# A helical minibinder against a Deinococcus KTSC domain

The chosen site on this KTSC domain-containing protein from Deinococcus poses a problem of mixed chemistry. Methionine and aromatic side chains lie among acids, bases and serines, so a partner must cover nonpolar surface while accommodating the charged and polar groups around it.

Target sequence: MSGVTLHPVDSSMMSHIGYDPASKTLTILFHSGKLYDYDGVPQEVYERFLAASSQGSFFRNEIDDCYEYRQVRGRR

Starting binder, 89 residues: SNEERVSRAWRLIRAIRRFVRRARRSGPDPEQARALIVLIRRLIREARRLIRSIDDSTSAGKEVSDELYNVIFDLDDLRDELEELLASQ

Co-folded model of the target and the binder:
Amino acid sequence: MSGVTLHPVDSSMMSHIGYDPASKTLTILFHSGKLYDYDGVPQEVYERFLAASSQGSFFRNEIDDCYEYRQVRGRR
Amino acid sequence: SNEERVSRAWRLIRAIRRFVRRARRSGPDPEQARALIVLIRRLIREARRLIRSIDDSTSAGKEVSDELYNVIFDLDDLRDELEELLASQ
């Protein structure tokens, strides 16, 4: 969980995305400062997401409302 | 208009935040908290419906779509907080 490497992306919606292949958890850091985990995301979906010409459009079409998710909350 | 709907959504978010802050200090009114959770779910559905109707190939469409996702994310957070408050009773 906490060992996920986040990659910066050039997107109006999100600043970073990351993936843990062991747990199949996709992590997105949005420009709002919110950090979200998405469950059960196949590694090939993550690789397409990272390579997409528009991460925002990919999220809208392939991630949003397709996987269970939760906001990752810090202690402070 | 979409701008008016977004503005109304932000006003509702601010009102729900005030409710949550008071409930953290004094305990929630469970009936009111449950009613707000139902409202939040409805608002999220409406926001997603609007997003699907927007042509995000244009700059203006992307801006509105991005803002609607920010509305959804704040609503998700508020719903989670209300559920936590109810579970702690």

All structures and binding outcomes here are computed; none is measured. Each round makes one substitution in the binder and compares the result with the reference, the best design so far.

Round 1. D77L is predicted to diminish binding sharply. The binder's Asp77, on helix 3, only grazes the target's Lys34, Gln71 and Arg73, yet leucine leaves no reliable bound arrangement. An acid may suit these basic neighbours, although such faint contacts hardly explain so large a loss.

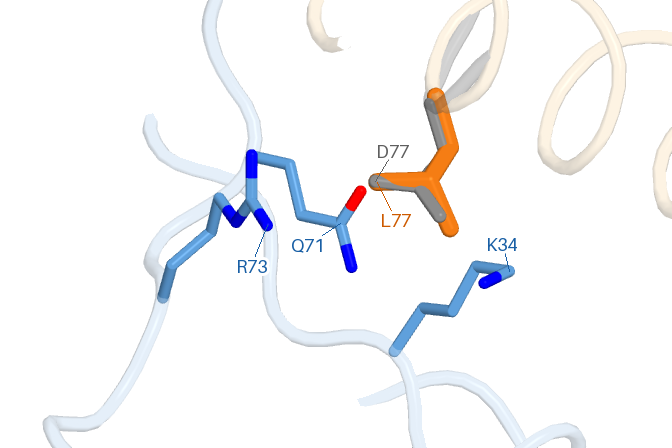
D77L overlaid on the earlier pose, with the old side chain gray, the new one orange, and target Lys34, Gln71 and Arg73 blue. Here and below, any dashes link polar atoms that lie close in one sampled model; the discussion ignores those that don't recur across predictions.

Round 2. E84D leaves computed binding essentially unchanged. Glu84, farther along binder helix 3, has no persistent partner, whereas the shorter aspartate forms a salt bridge with target Arg73. The added ion pair brings no evident benefit, and glutamate stays.

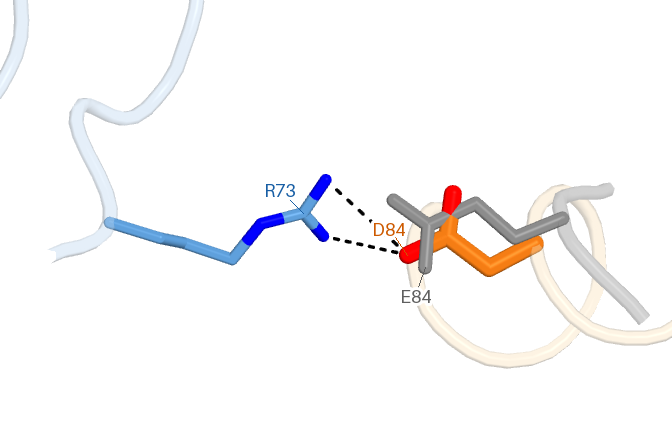
E84D beside target Arg73.

Round 3. R48Y gives a much poorer predicted binder. Arg48, on binder helix 2, pairs with the target's Asp64 and rests against Asp65. Tyrosine offers this acidic loop no positive charge, which probably explains why the complex can no longer be modelled with confidence.

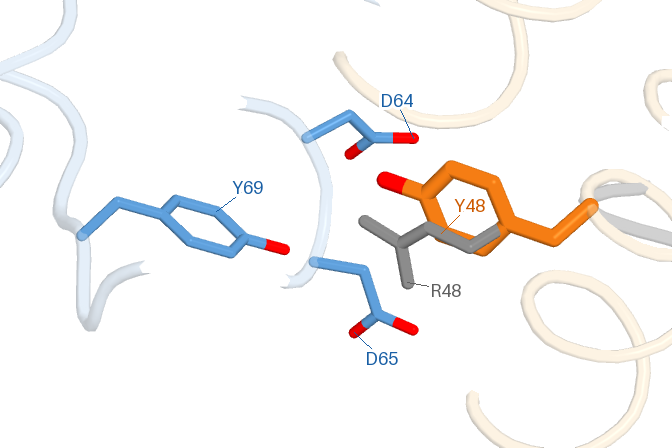
R48Y overlaid on the earlier pose, near target Asp64, Asp65 and Tyr69.

Round 4. With D66V, computed binding goes up. Asp66, on binder helix 3, hydrogen-bonds to target Ser12 and lies against Met13. Valine gives up the hydrogen bond but keeps the methionine contact, plausibly a better match for that nonpolar side chain. Binder Phe73 also gains a backbone hydrogen bond with target Gln71. This variant becomes the reference.

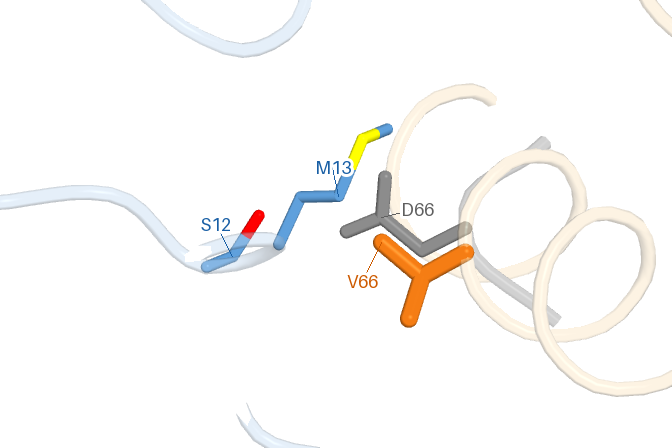
D66V with target Ser12 and Met13.

Round 5. D56Q scores far below the reference. Asp56, in the loop between binder helices 2 and 3, forms a salt bridge with target Arg60 and a hydrogen bond with Ser57. Glutamine holds no lasting contact. The backbone hydrogen bonds from binder Ile51 and Ile54 to Arg60 also disappear, as does that between Phe73 and target Gln71, suggesting that the acid steadies more than its own corner.

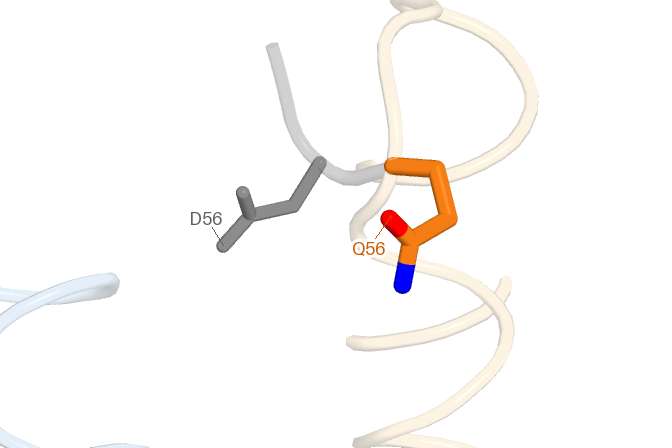
D56Q with the old binder overlaid on the new pose, where no target residue is near enough to be drawn.

Round 6. F73E makes little difference to predicted binding. The binder's Phe73, on helix 3, lies across the target's strand residues Phe30, Lys34 and Tyr36. Glutamate preserves these contacts and the backbone bond to Gln71, and adds a hydrogen bond to Ser32. Elsewhere, binder Glu84 pairs with target Arg73, while Asp56 releases target Ser57. The ring appears dispensable, but the reference stands.

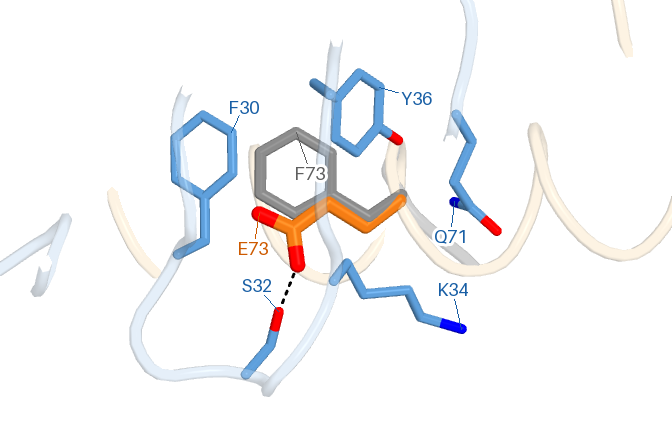
F73E among target Phe30, Ser32, Lys34, Tyr36 and Gln71.

Round 7. D56F is predicted to diminish binding severely. Phenylalanine cannot reproduce the aspartate's bonds to target Ser57 and Arg60, and no dependable pose emerges. With a neutral amide and an aromatic ring both faring badly, the binder's loop seems to need a negative charge here.

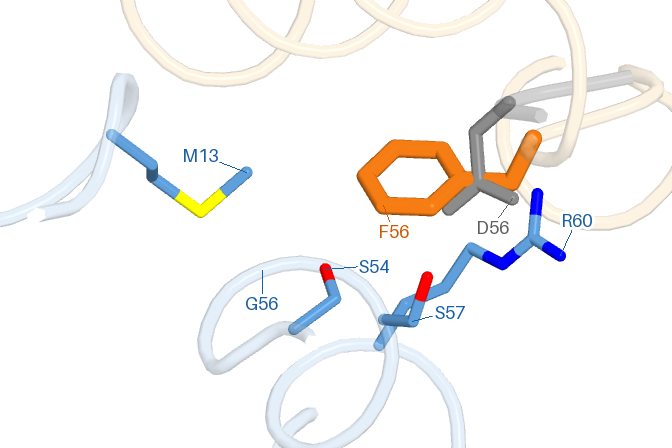
D56F near target Met13, Ser54, Gly56, Ser57 and Arg60.

Round 8. F73Q yields a better predicted binder and is carried forward. Glutamine covers target Phe30, Lys34 and Tyr36 as the ring did, retains the backbone bond to Gln71, and hydrogen-bonds to Ser32. Glutamate makes the same contacts without the gain, so that bond alone is no explanation. A neutral amide may be cheaper to shield from water than a carboxylate.

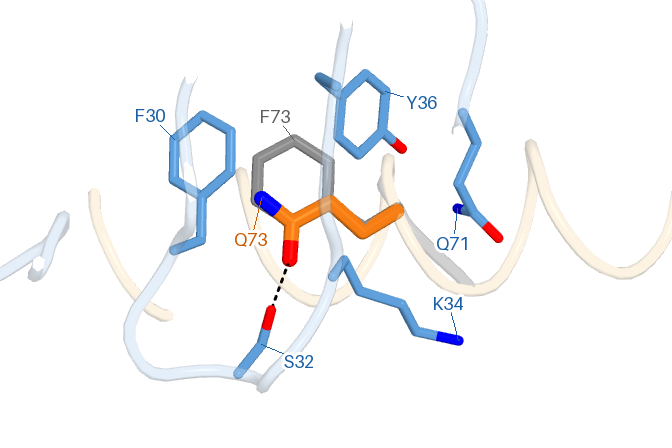
F73Q among target Phe30, Ser32, Lys34, Tyr36 and Gln71.

Round 9. K62D is predicted to boost binding. Lys62, early in binder helix 3, has no consistent contact, whereas aspartate hydrogen-bonds to target Ser12, the former partner of Asp66. Salt bridges also appear between binder Arg48 and target Asp65, and between binder Glu84 and target Arg73, so the benefit may be partly indirect. The reference now carries D66V+F73Q+K62D.

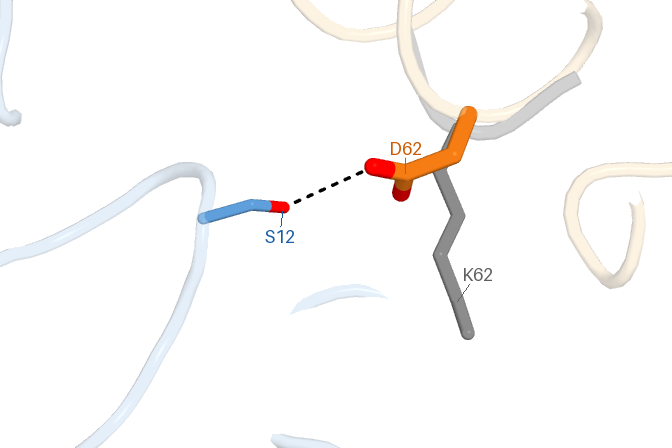
K62D beside target Ser12.

Round 10. V66D, which restores the original residue, sends computed binding steeply down. Like valine, aspartate touches target Ser12 and Met13, but it also pairs with Arg60, and the binder shifts. Binder Asp62 gains bonds to target Ser54 and Arg60, and Ser65 meets Arg60, while Arg48 loses its packing against target Asp64 and Asp65 and its bridge to the latter. The new ion pairs apparently come at the expense of a better overall fit.

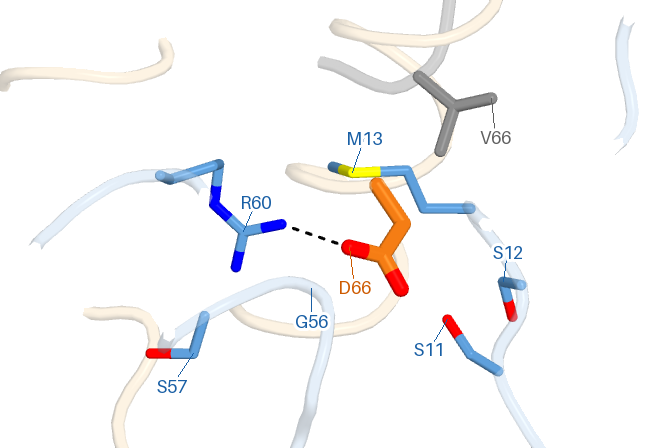
V66D near target Ser11, Ser12, Met13, Gly56, Ser57 and Arg60.

Round 11. Y69F makes a markedly poorer predicted binder. The binder's Tyr69, on helix 3, packs against target Met13, Phe59 and Asp64 and hydrogen-bonds to that aspartate. Without the hydroxyl, the ring contacts Phe30 and Phe59 instead. Binder Arg52 loses its salt bridge to Asp64, and binder Asp77 trades its bridge to target Arg73 for a hydrogen bond to Gln71. The hydroxyl probably fixes the ring's position between nonpolar and acidic surfaces.

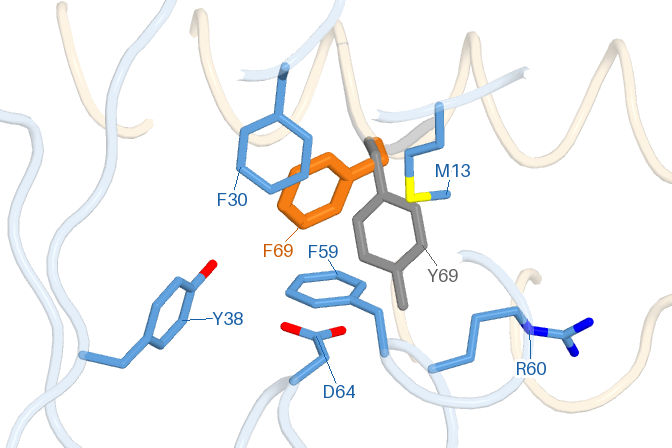
Y69F among target Met13, Phe30, Tyr38, Phe59, Arg60 and Asp64.

Round 12. N70S scores level with the reference and is not adopted. Asparagine and serine at this position on binder helix 3 both merely brush target Ser32. The bridge from binder Arg48 to target Asp65 lapses at no evident cost.

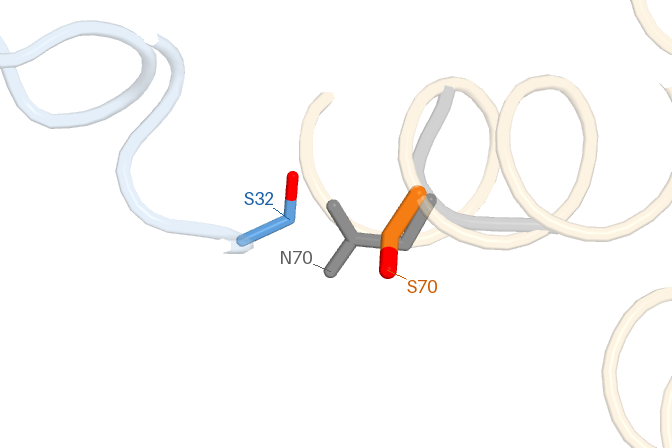
N70S beside target Ser32.

Round 13. With R52E, computed binding drops heavily. Arg52, on binder helix 2, forms a salt bridge with target Asp64 and hydrogen-bonds to the backbone of Arg60 and Asp64, despite lying close to Arg60's like charge. Glutamate leaves no convincing complex, presumably because it cannot donate those hydrogen bonds and repels Asp64.

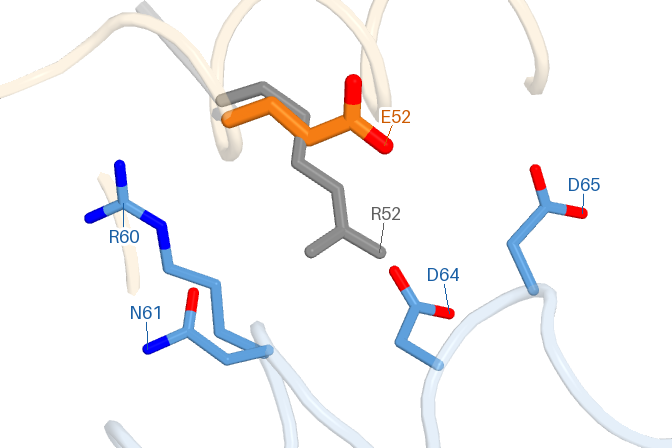
R52E overlaid on the earlier pose, near target Arg60, Asn61, Asp64 and Asp65.

Round 14. R48E scores far below the reference. Here the binder's Arg48 bridges target Asp64 and Asp65 and hydrogen-bonds to target Tyr69. Glutamate would face these acids with another acid, and the binder finds no settled placement. Together with the tyrosine result, this points to a need for positive charge.

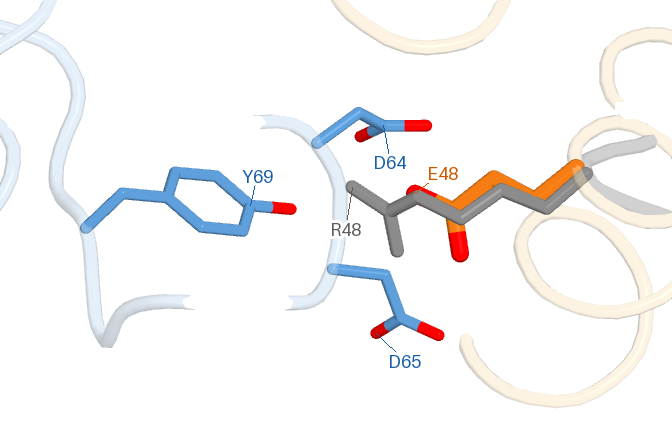
R48E overlaid on the earlier pose, near target Asp64, Asp65 and Tyr69.

Round 15. V66L is predicted to diminish binding greatly. Valine touches target Ser12 and Met13, but leucine reaches only the methionine. Binder Asp62 loses its hydrogen bond to Ser12, and Arg48 its bridge to target Asp65. Given the aspartate results, this position seems to call for compactness as well as nonpolar character.

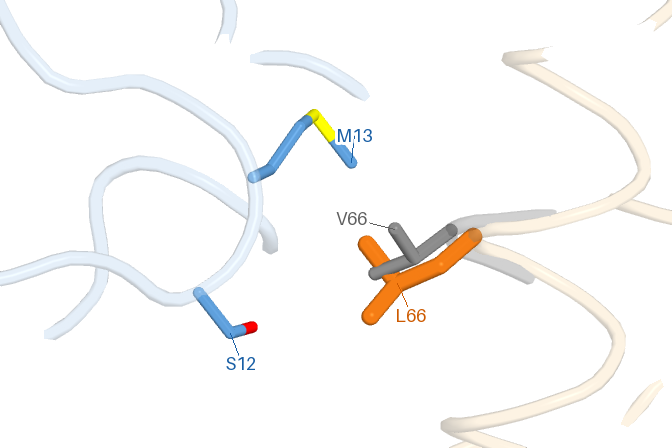
V66L with target Ser12 and Met13.

Round 16. I54L has no appreciable effect on predicted binding, so isoleucine remains. This binder loop residue engages target Arg60 through a backbone hydrogen bond, which leucine makes equally well. The bridge between binder Glu84 and target Arg73 vanishes without apparent penalty.

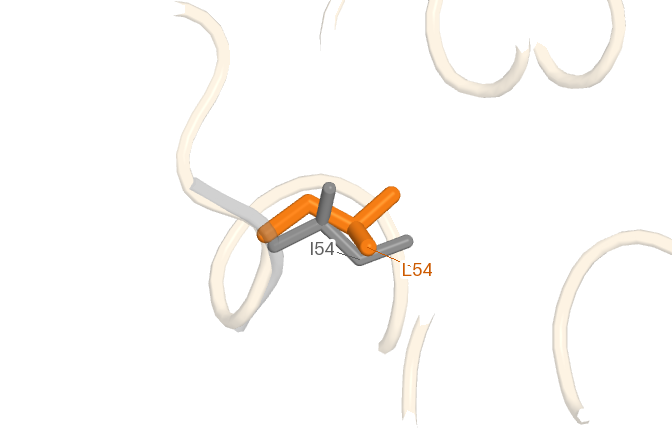
I54L, with no target residue near enough to be drawn.

Round 17. D76E produces a much poorer predicted binder. Asp76, on binder helix 3, packs against and hydrogen-bonds to the target's Tyr36 and Tyr69. Glutamate keeps the charge, yet no trustworthy pose results. Its extra methylene probably carries the carboxylate out of register with the tyrosines.

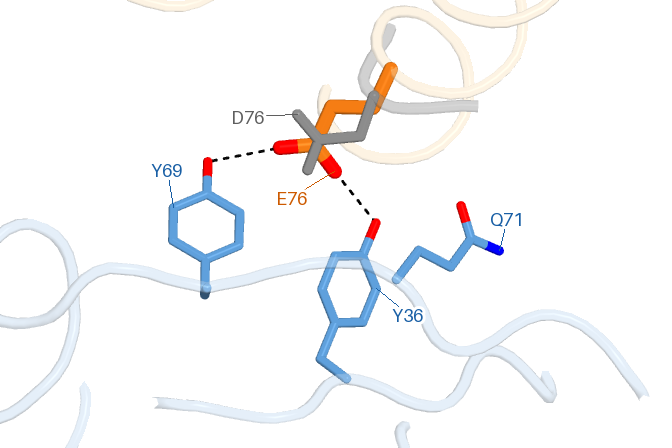
D76E near target Tyr36, Tyr69 and Gln71.

The best design overall is the reference from round 9, D66V+F73Q+K62D. It is a far better predicted binder than the start, with a confidently modelled interface.

Final sequence: SNEERVSRAWRLIRAIRRFVRRARRSGPDPEQARALIVLIRRLIREARRLIRSIDDSTSAGDEVSVELYNVIQDLDDLRDELEELLASQ

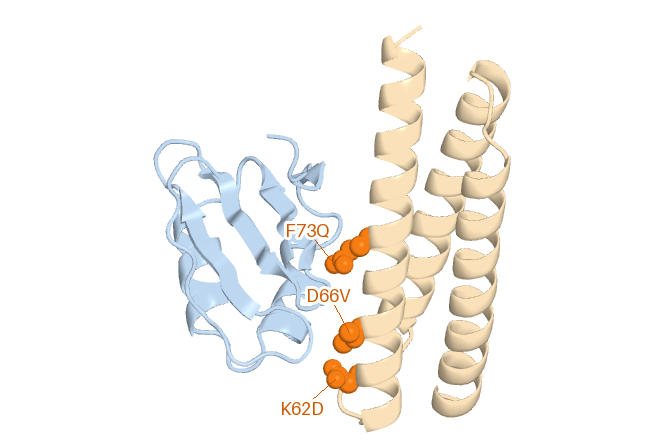
The final complex, with the target pale blue, the binder pale orange and the side chains that differ from the start shown as orange spheres.

For this target, the predictions favor charges matched to each part of the site. Binder Arg48 and Arg52 face the acidic loop at target Asp64 and Asp65. Binder Asp56 meets target Arg60, which is also held through backbone bonds with binder residues 51, 52 and 54, and binder Asp77 pairs with target Lys34 and Arg73.

Along binder helix 3, they favor closely fitted side chains: an aspartate at 62 for target Ser12, a compact valine at 66 against Met13, and a tyrosine at 69 whose hydroxyl reaches Asp64. Farther on come a neutral glutamine at 73 over target Phe30, Lys34 and Tyr36, and a short acid at 76 for target Tyr36 and Tyr69. Binder positions 54, 70 and 84 tolerate the conservative changes tried.

The predictions argue against removing or reversing the charges at binder positions 48, 52, 56 and 77, placing an acid or a larger side chain at 66, dropping the hydroxyl at 69, or lengthening the acid at 76.